# Substitutions at the interface between a nanobody and LAMTOR5

Target sequence: MERNLVKTLDDTHDKEGIIGCILADHAGLCLGVKGDASSDSAGLIAAIADLVAKLEPKSGSPIISLQNDNKQCIILRKEPVVGAIYKDISI

Starting nanobody (VHH) sequence: EVQVVESGGGLVQPGGSLRLSCAASGFTFNDDTTRMAWYRQAPGNQHERVAIIYSKGILIYRDSVKGRFTISRDNAKNTGYLQMNSLKSEDTAVYYCATSDRPLAFGGGEFDYWGQGTQVTVSS

Predicted complex (target, then binder):
């Protein structure tokens, strides 16, 4: 049986520079995780997406990027889920 | 007490090979949670990451060493490795092993445990 969520996580995880990814519902329940990512982050990722939606209530579904010198975390809210990918940018 | 100790450095001619080891104690490597990286610092330069093995075995290399260096980890021996082939003079540096066992977090302090370094010198 093929599941769209599992295939999407696998395809994202295989892309160059991708450390890991996580998928959650809007309540922060982890729906899936691949690579070097933690299901414990699901609640925080959902909370960040919710706060950004409050900050920009008429902007639709923004792409949220958190970046330091080594890593980028990209959060995208797409109903019915929220997703995050972690990318190594140090190299 | 957690300790990380590098070994295997030395003097080698250009084109030569070295294998660095990173032995950990007081801390057990785990495929699901452990990250390990090699950093290097040449005199007058800042630290630079050379290679990293993220948890679940995802490998990332600096472009300048890709194809020449191989990072690996043996959890049974609690030891990481950096196989360095086709060495060049610009690879001369002190090499540091860095490890972490906590979940990946966005932010500073990616690695909790650092070795004291091992010197690699590539000289004709």
């Amino acid at each position: 049986m093929e599941r769209n969520l599992v295939k999407t996580l696998d395809d994202t995880h295989d892309k160059e520079g991708i450390i890991g990814c996580i998928l959650a519902d809007h309540a922060g329940l982890c729906l899936g995780v691949k690579g070097d990512a933690s299901s414990d982050s699901a609640g925080l990722i959902a909370a960040i997406a919710d706060l950004v939606a409050k900050l920009e209530p008429k902007s639709g579904s923004p792409i949220i990027s958190l970046q330091n010198d080594n890593k980028q975390c990209i959060i995208l809210r797409k109903e019915p889920v929220v997703g995050a990918i972690y990318k190594d940018i140090s190299i | 007490e957690v300790q990380v100790v590098e070994s295997g450095g030395g003097l080698v001619q250009p084109g030569g090979s070295l294998r660095l080891s990173c032995a950990a104690s007081g801390f057990t490597f785990n495929d699901d949670t452990t990250r390990m990286a090699w950093y290097r610092q040449a005199p007058g330069n800042q630290h630079e990451r050379v290679a990293i093995i993220y948890s679940k075995g995802i490998l990332i290399y600096r472009d300048s060493v890709k194809g020449r260096f191989t990072i690996s980890r043996d959890n049974a021996k609690n030891t990481g490795y950096l196989q360095m082939n086709s060495l060049k003079s610009e690879d001369t540096a002190v090499y540091y092993c860095a490890t972490s066992d906590r979940p990946l977090a966005f932010g500073g302090g990616e690695f909790d445990y650092w070795g004291q370094g091992t010197q690699v010198t590539v000289s004709s």

The target is late endosomal/lysosomal adaptor and MAPK and MTOR activator 5 (LAMTOR5) from Attini. Residues are numbered sequentially along each chain, not by an antibody scheme. All structures and outcomes are computed, so a prediction rather than an assay decides each comparison.

The site combines charged and nonpolar patches. Binder R35, R49 and E110 form salt bridges with target D36, D88 and K71, respectively. The binder's CDR2 loop lies against target H13, G17, I19, G35, D36 and D88, while CDR3 reaches target L66, K71, C73 and Y86, all on strands. Each mutant is built on and compared with the reference, the best design so far, which is initially the starting nanobody.

## 1. F106Q

Carrying F106Q, the binder is predicted to interact more weakly than the reference does. F106, in CDR3, rests on target L66, Q67 and K71 through C73, whereas the mutant cannot be placed reliably. Polar glutamine plausibly replaces the ring poorly in this pose. F106 stays.

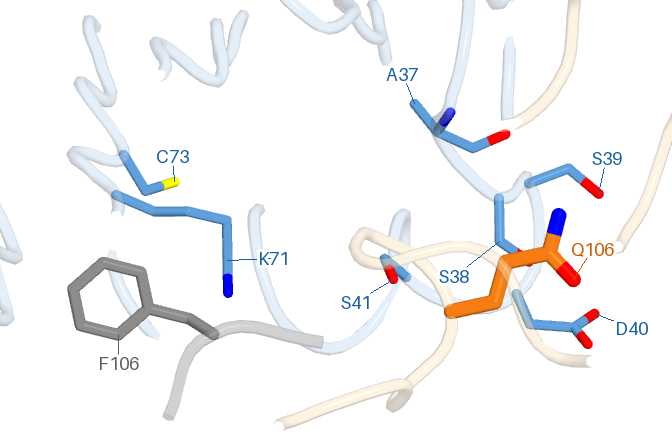
F106Q laid onto the earlier pose near target S41, K71 and C73, with the old side chain gray, the new one orange and target residues blue. The close-ups each come from a single predicted structure, whose polar contacts are dashed; only those that persist from model to model count as bonds in the text.

## 2. I58M+F106Y

If I58M+F106Y is introduced, predicted binding goes down. I58, in CDR2, lies against target H13, I19 and G35. Methionine makes this side chain more flexible, and tyrosine adds a hydroxyl to the ring beside target L66 and C73. With no dependable pose, neither substitution can be singled out, and both are dropped.

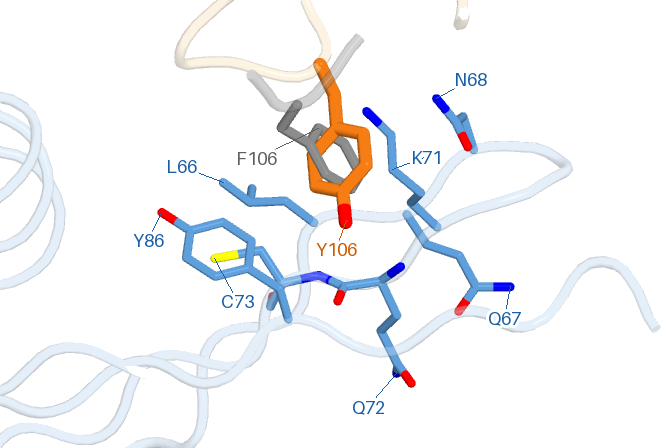
F106Y with target L66, K71, C73 and Y86.

## 3. I60Q+P103L

In the I60Q+P103L mutant, the binder's modelled hold on the target is stronger. In CDR2, Q60 keeps isoleucine's contact with target D88 but gives up target G17 and I91. In CDR3, L103 settles against target S38, which proline only grazes. Binder R62 gains a hydrogen bond to the backbone of target I91, while binder R49 loses target S90 and I91. The leucine may offset the losses, but this pair does not isolate it. The mutant becomes the reference.

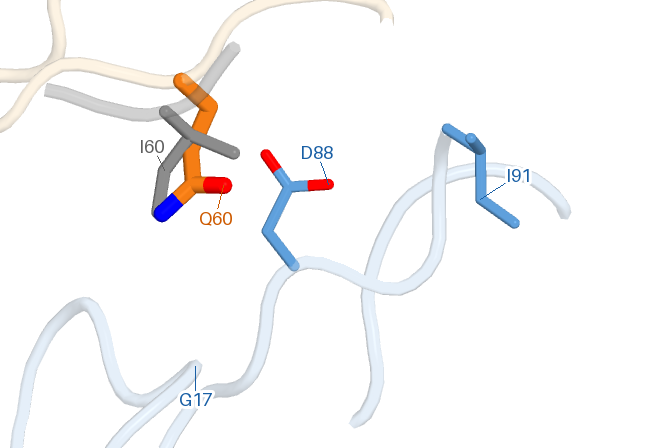
I60Q with target G17, D88 and I91.

## 4. S55P+A105R

Relative to the reference, S55P+A105R is predicted to bind far worse. S55, in CDR2, hydrogen-bonds to target D36 through both backbone and side chain, and A105, in CDR3, only brushes target Y86. Proline removes hydrogen-bond donors, while arginine adds bulk and positive charge to a loop near target K71. No reliable pose shows which matters, and the reference stands.

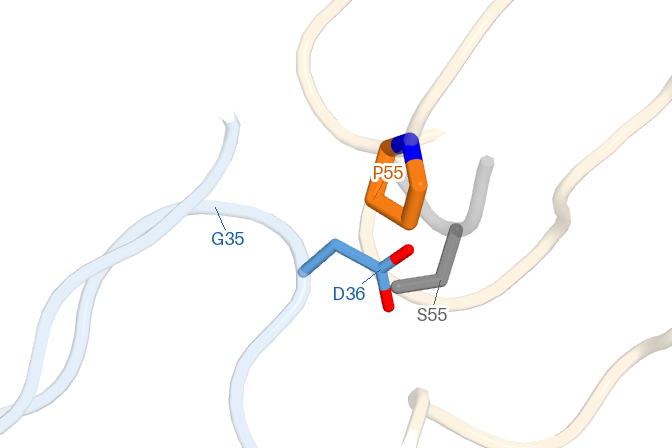
S55P with target G35 and D36.

## 5. Y54V+G108R

With Y54V+G108R, affinity is expected to decrease sharply. Y54, in CDR2, touches target I19, D36 and D88 and hydrogen-bonds to the last. Valine has neither the reach nor the hydroxyl for this. In CDR3, arginine replaces a glycine that skims target K71, possibly causing repulsion. The mutant's placement is uncertain, and it is set aside.

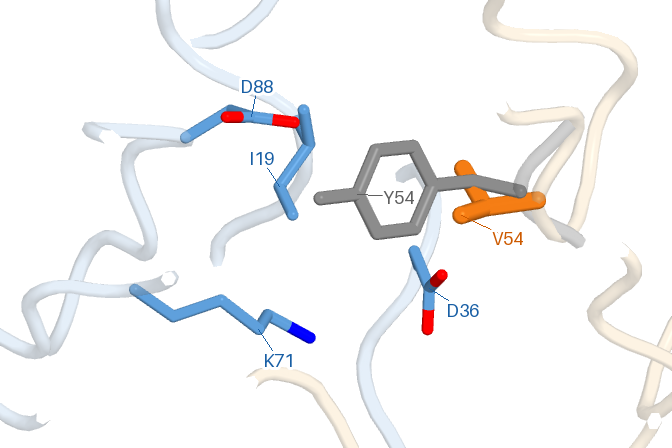
Y54V laid onto the earlier pose, with target I19, D36 and D88.

## 6. Y54K+G107D

The Y54K+G107D mutant is predicted to lose much of the reference's affinity. In principle, lysine could pair with target D36 or D88, and aspartate with target K71, which binder G107 scarcely reaches. Yet no credible pose emerges. Loss of either the ring or glycine's flexibility could be responsible, and neither substitution is kept.

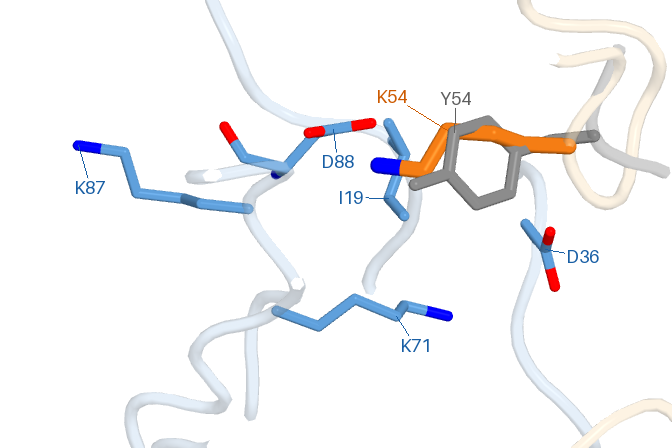
Y54K laid onto the earlier pose, with target I19, D36 and D88.

## 7. Y54E+F106Q

Carrying Y54E+F106Q, the binder forms a far weaker predicted interaction than the reference. Two aromatic rings disappear, one from target I19 and the other from target L66 and C73. Glutamate would also face the like charges of target D36 and D88, although the pose is too uncertain to confirm repulsion. The reference is retained.

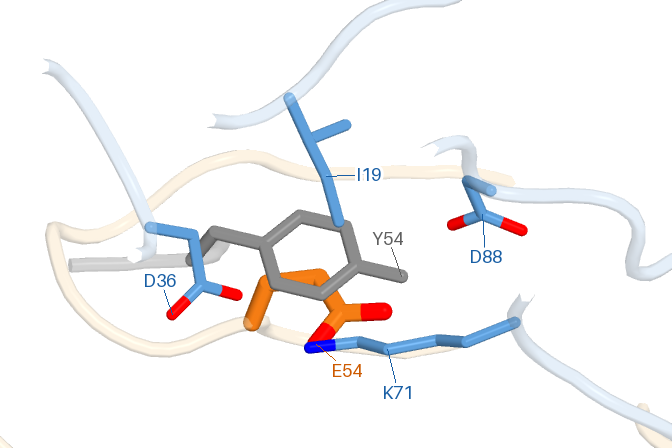
Y54E with target I19, D36, K71 and D88.

## 8. I58K

If I58K is introduced, predicted binding goes up. Where isoleucine offers only packing, lysine hydrogen-bonds to the backbone of target H13, K15 and I18. Its ammonium group plausibly suits carbonyls left exposed where the target helix gives way to a loop. The pose also shifts, adding backbone hydrogen bonds from binder D63 to target I91 and from binder L104 to target D36. K58 is carried forward.

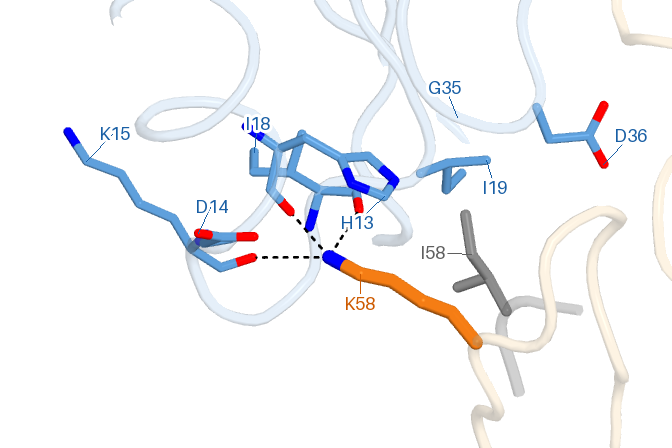
I58K with target H13, K15, I18 and I19.

## 9. L103P

In the L103P mutant, the binder's computed hold is far weaker. L103 lies along the target loop at D36, A37 and S38, and restoring proline leaves no trustworthy pose. This single substitution shows that leucine is preferred to proline here, perhaps because proline constrains the CDR3 backbone beside that loop. L103 stays.

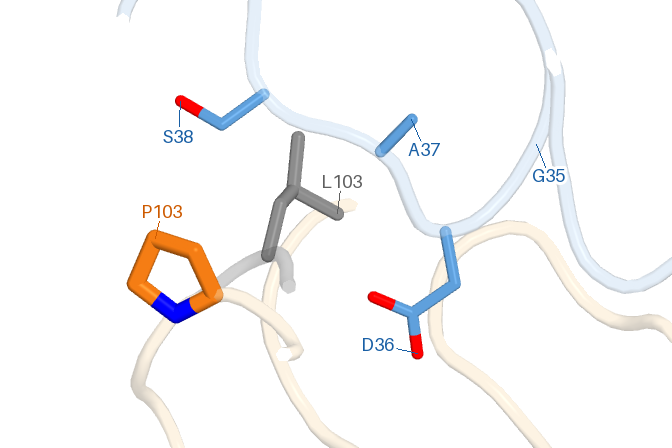
L103P with target D36, A37 and S38.

## 10. Q60Y+L104I

Relative to the reference, Q60Y+L104I is expected to bind worse. Y60 adds contacts with target G17 and I19. However, L104 touches target D36, K71 and Y86 and hydrogen-bonds through its backbone to target D36 and S38, whereas I104 makes no lasting contact. Branching close to the backbone may unsettle this part of CDR3, though the tyrosine could also contribute. Both are dropped.

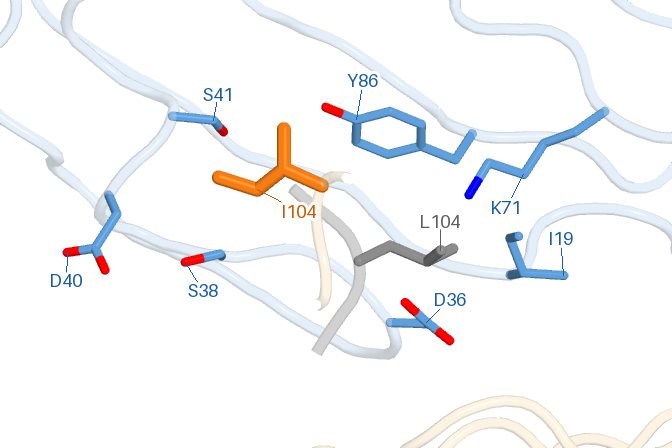
L104I with target D36, S38, K71 and Y86.

## 11. K56G+Q60V

With K56G+Q60V, affinity is predicted to increase. In CDR2, glycine largely gives up lysine's contact with target G35, while valine, like glutamine, rests on target D88. Nearby, binder S55 gains a backbone-to-backbone hydrogen bond with target D36, and binder K58 reaches target I19. CDR2 may therefore seat more closely, although neither substitution can be credited alone. Both enter the reference.

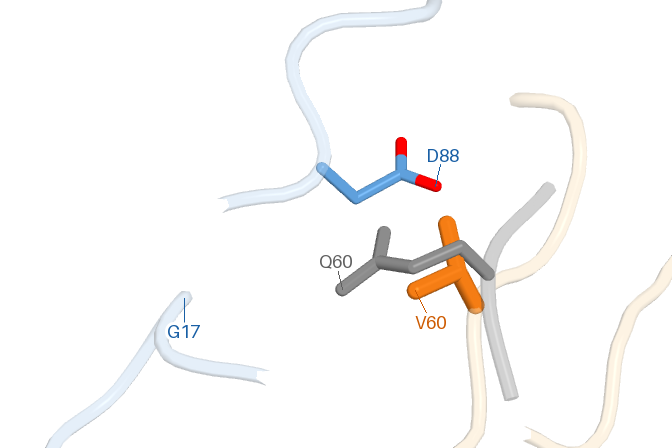
Q60V with target G17 and D88.

## 12. I52H+K58Y

The I52H+K58Y mutant is expected to lose a great deal of affinity. Tyrosine cannot reproduce lysine's hydrogen bonds to the backbone of target H13, K15 and I18, a likely cost. Histidine may also disturb CDR2, where I52 lies just within reach of target D88. No convincing pose separates these explanations, and the reference stands.

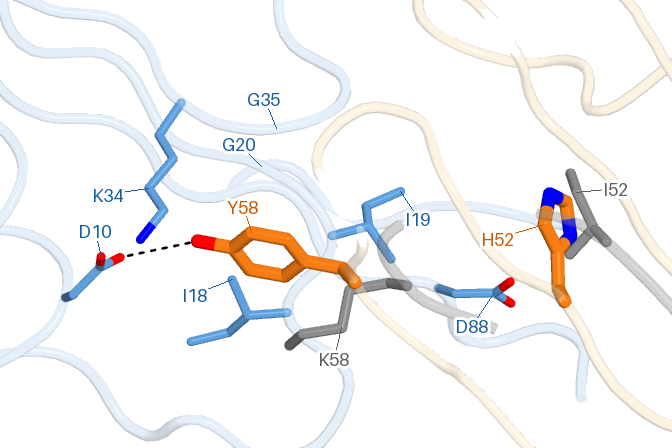
I52H+K58Y with target I18, I19, G35 and D88.

## 13. L103Q+F106N

Carrying L103Q+F106N, the binder forms a predicted interaction that roughly matches that of the reference. L103 contacts target D36 through S38, and F106 contacts target L66 and C73, yet neither polar replacement keeps a steady partner. The pose shifts, and the contacts do not explain why these losses are tolerated. The reference is unchanged.

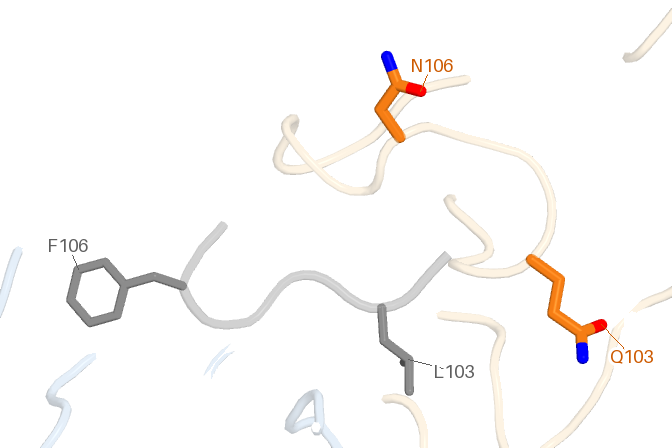
L103Q+F106N with the old binder laid onto the new pose and no target residue close enough to draw.

## 14. S55G+L103V

If S55G+L103V is introduced, modelled binding goes down. G55 keeps the backbone hydrogen bonds with target D36 but loses serine's packing there. V103 still touches target D36, A37 and S38. The smaller side chains may fit this loop less snugly, but the contacts change too little to say. Neither is kept.

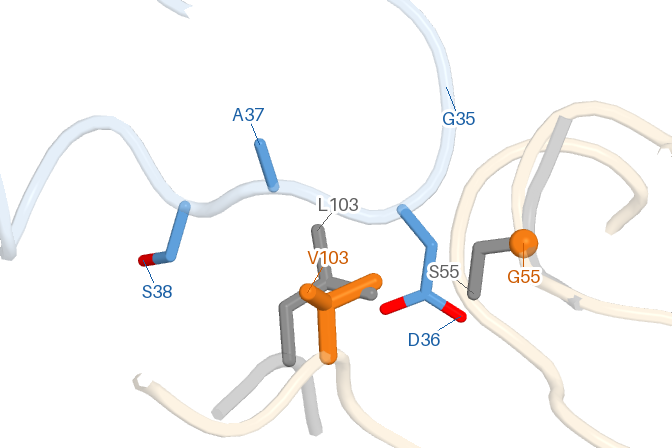
S55G+L103V with target G35, D36, A37 and S38.

## 15. S55H+A105D

In the S55H+A105D mutant, the predicted hold on the target is far weaker. H55 adds a hydrogen bond to target D36. Whereas alanine only skims target S41 and Y86, D105 forms a salt bridge with target K71 and a backbone hydrogen bond to target N68. Although binder L103 loses target D36, the contacts do not account for so large a decline. Stripping water from the new polar groups may cost more than their bonds return. Both are discarded.

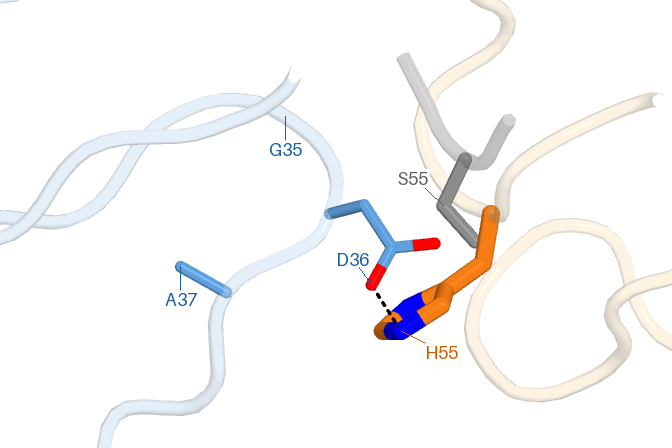
S55H with target G35, D36 and A37.

## 16. S55P+G108E

Relative to the reference, S55P+G108E is predicted to bind better. P55 still rests on target D36 but loses serine's backbone hydrogen bonds. E108, replacing a glycine that grazes target K71, has no stable partner, so the contacts leave the gain unexplained. Proline might stiffen CDR2, or glutamate might attract that lysine from a distance. The decline in mutant 4 may thus reflect A105R or the earlier sequence context. Both substitutions are carried forward.

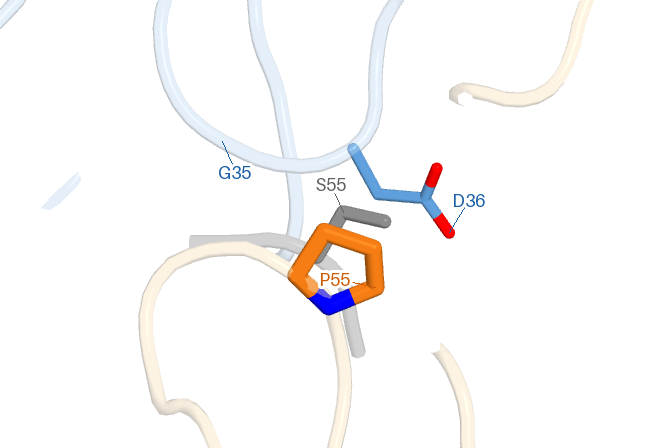
S55P with target G35 and D36.

## 17. R35K+P55Y

With R35K+P55Y, affinity is expected to decrease steeply. Binder K35, in CDR1, keeps arginine's salt bridge with target D36 and its proximity to the like charge of target K71. Y55, like proline, touches target D36. These similar contacts do not explain the loss, though crowding by tyrosine or altered salt-bridge geometry is possible. The reference stands.

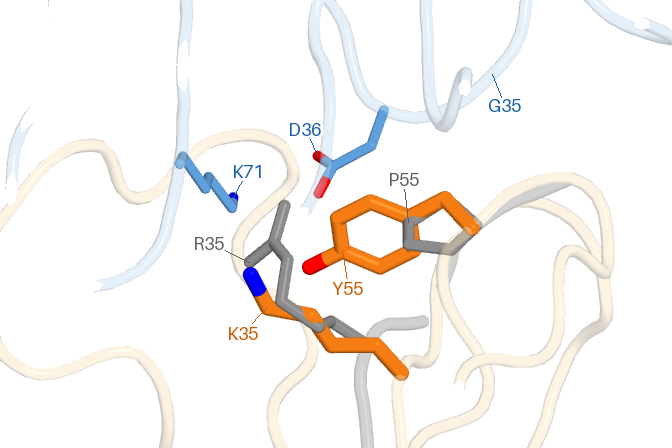
R35K+P55Y with target G35, D36 and K71.

## What the predictions favor

The best design is mutant 16, which carries S55P+K56G+I58K+I60V+P103L+G108E relative to the starting nanobody and is predicted to bind far better.

Final sequence: EVQVVESGGGLVQPGGSLRLSCAASGFTFNDDTTRMAWYRQAPGNQHERVAIIYPGGKLVYRDSVKGRFTISRDNAKNTGYLQMNSLKSEDTAVYYCATSDRLLAFGEGEFDYWGQGTQVTVSS

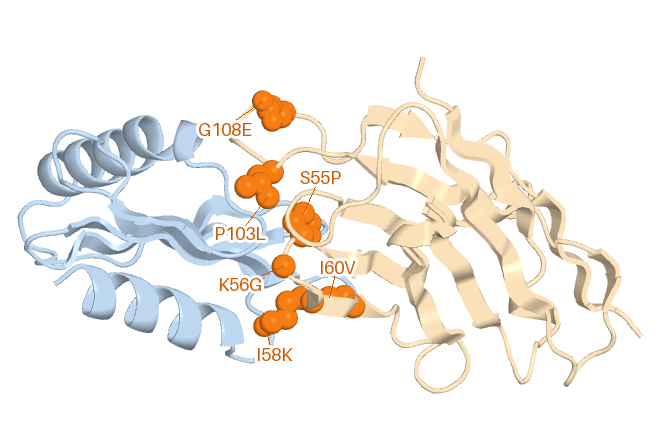
The final complex, with the target pale blue, the binder pale orange and side chains that differ from the start as orange spheres.

In this confidently modelled interface, the predictions favor complementary charges, with binder R35, R49 and E110 facing target D36, D88 and K71. In CDR2, they favor lysine at 58 to bond with the target backbone at H13, K15 and I18, and tyrosine at 54 across target I19, D36 and D88. Evidence for Y54, as for P55, G56, V60 and E108, comes only from paired substitutions.

In CDR3, they favor leucines at 103 and 104 along the target's D36 to S38 loop, and alanine at 105. Phenylalanine at 106 covers the nonpolar target residues L44, I45, L66 and C73, although L103Q+F106N is tolerated in a shifted pose.

The clearest substitutions to avoid are L103P and F106Q, each unfavorable alone. Paired mutants also argue against replacing Y54 or K58, or placing a large aromatic side chain at 55, isoleucine at 104 or a charge at 105.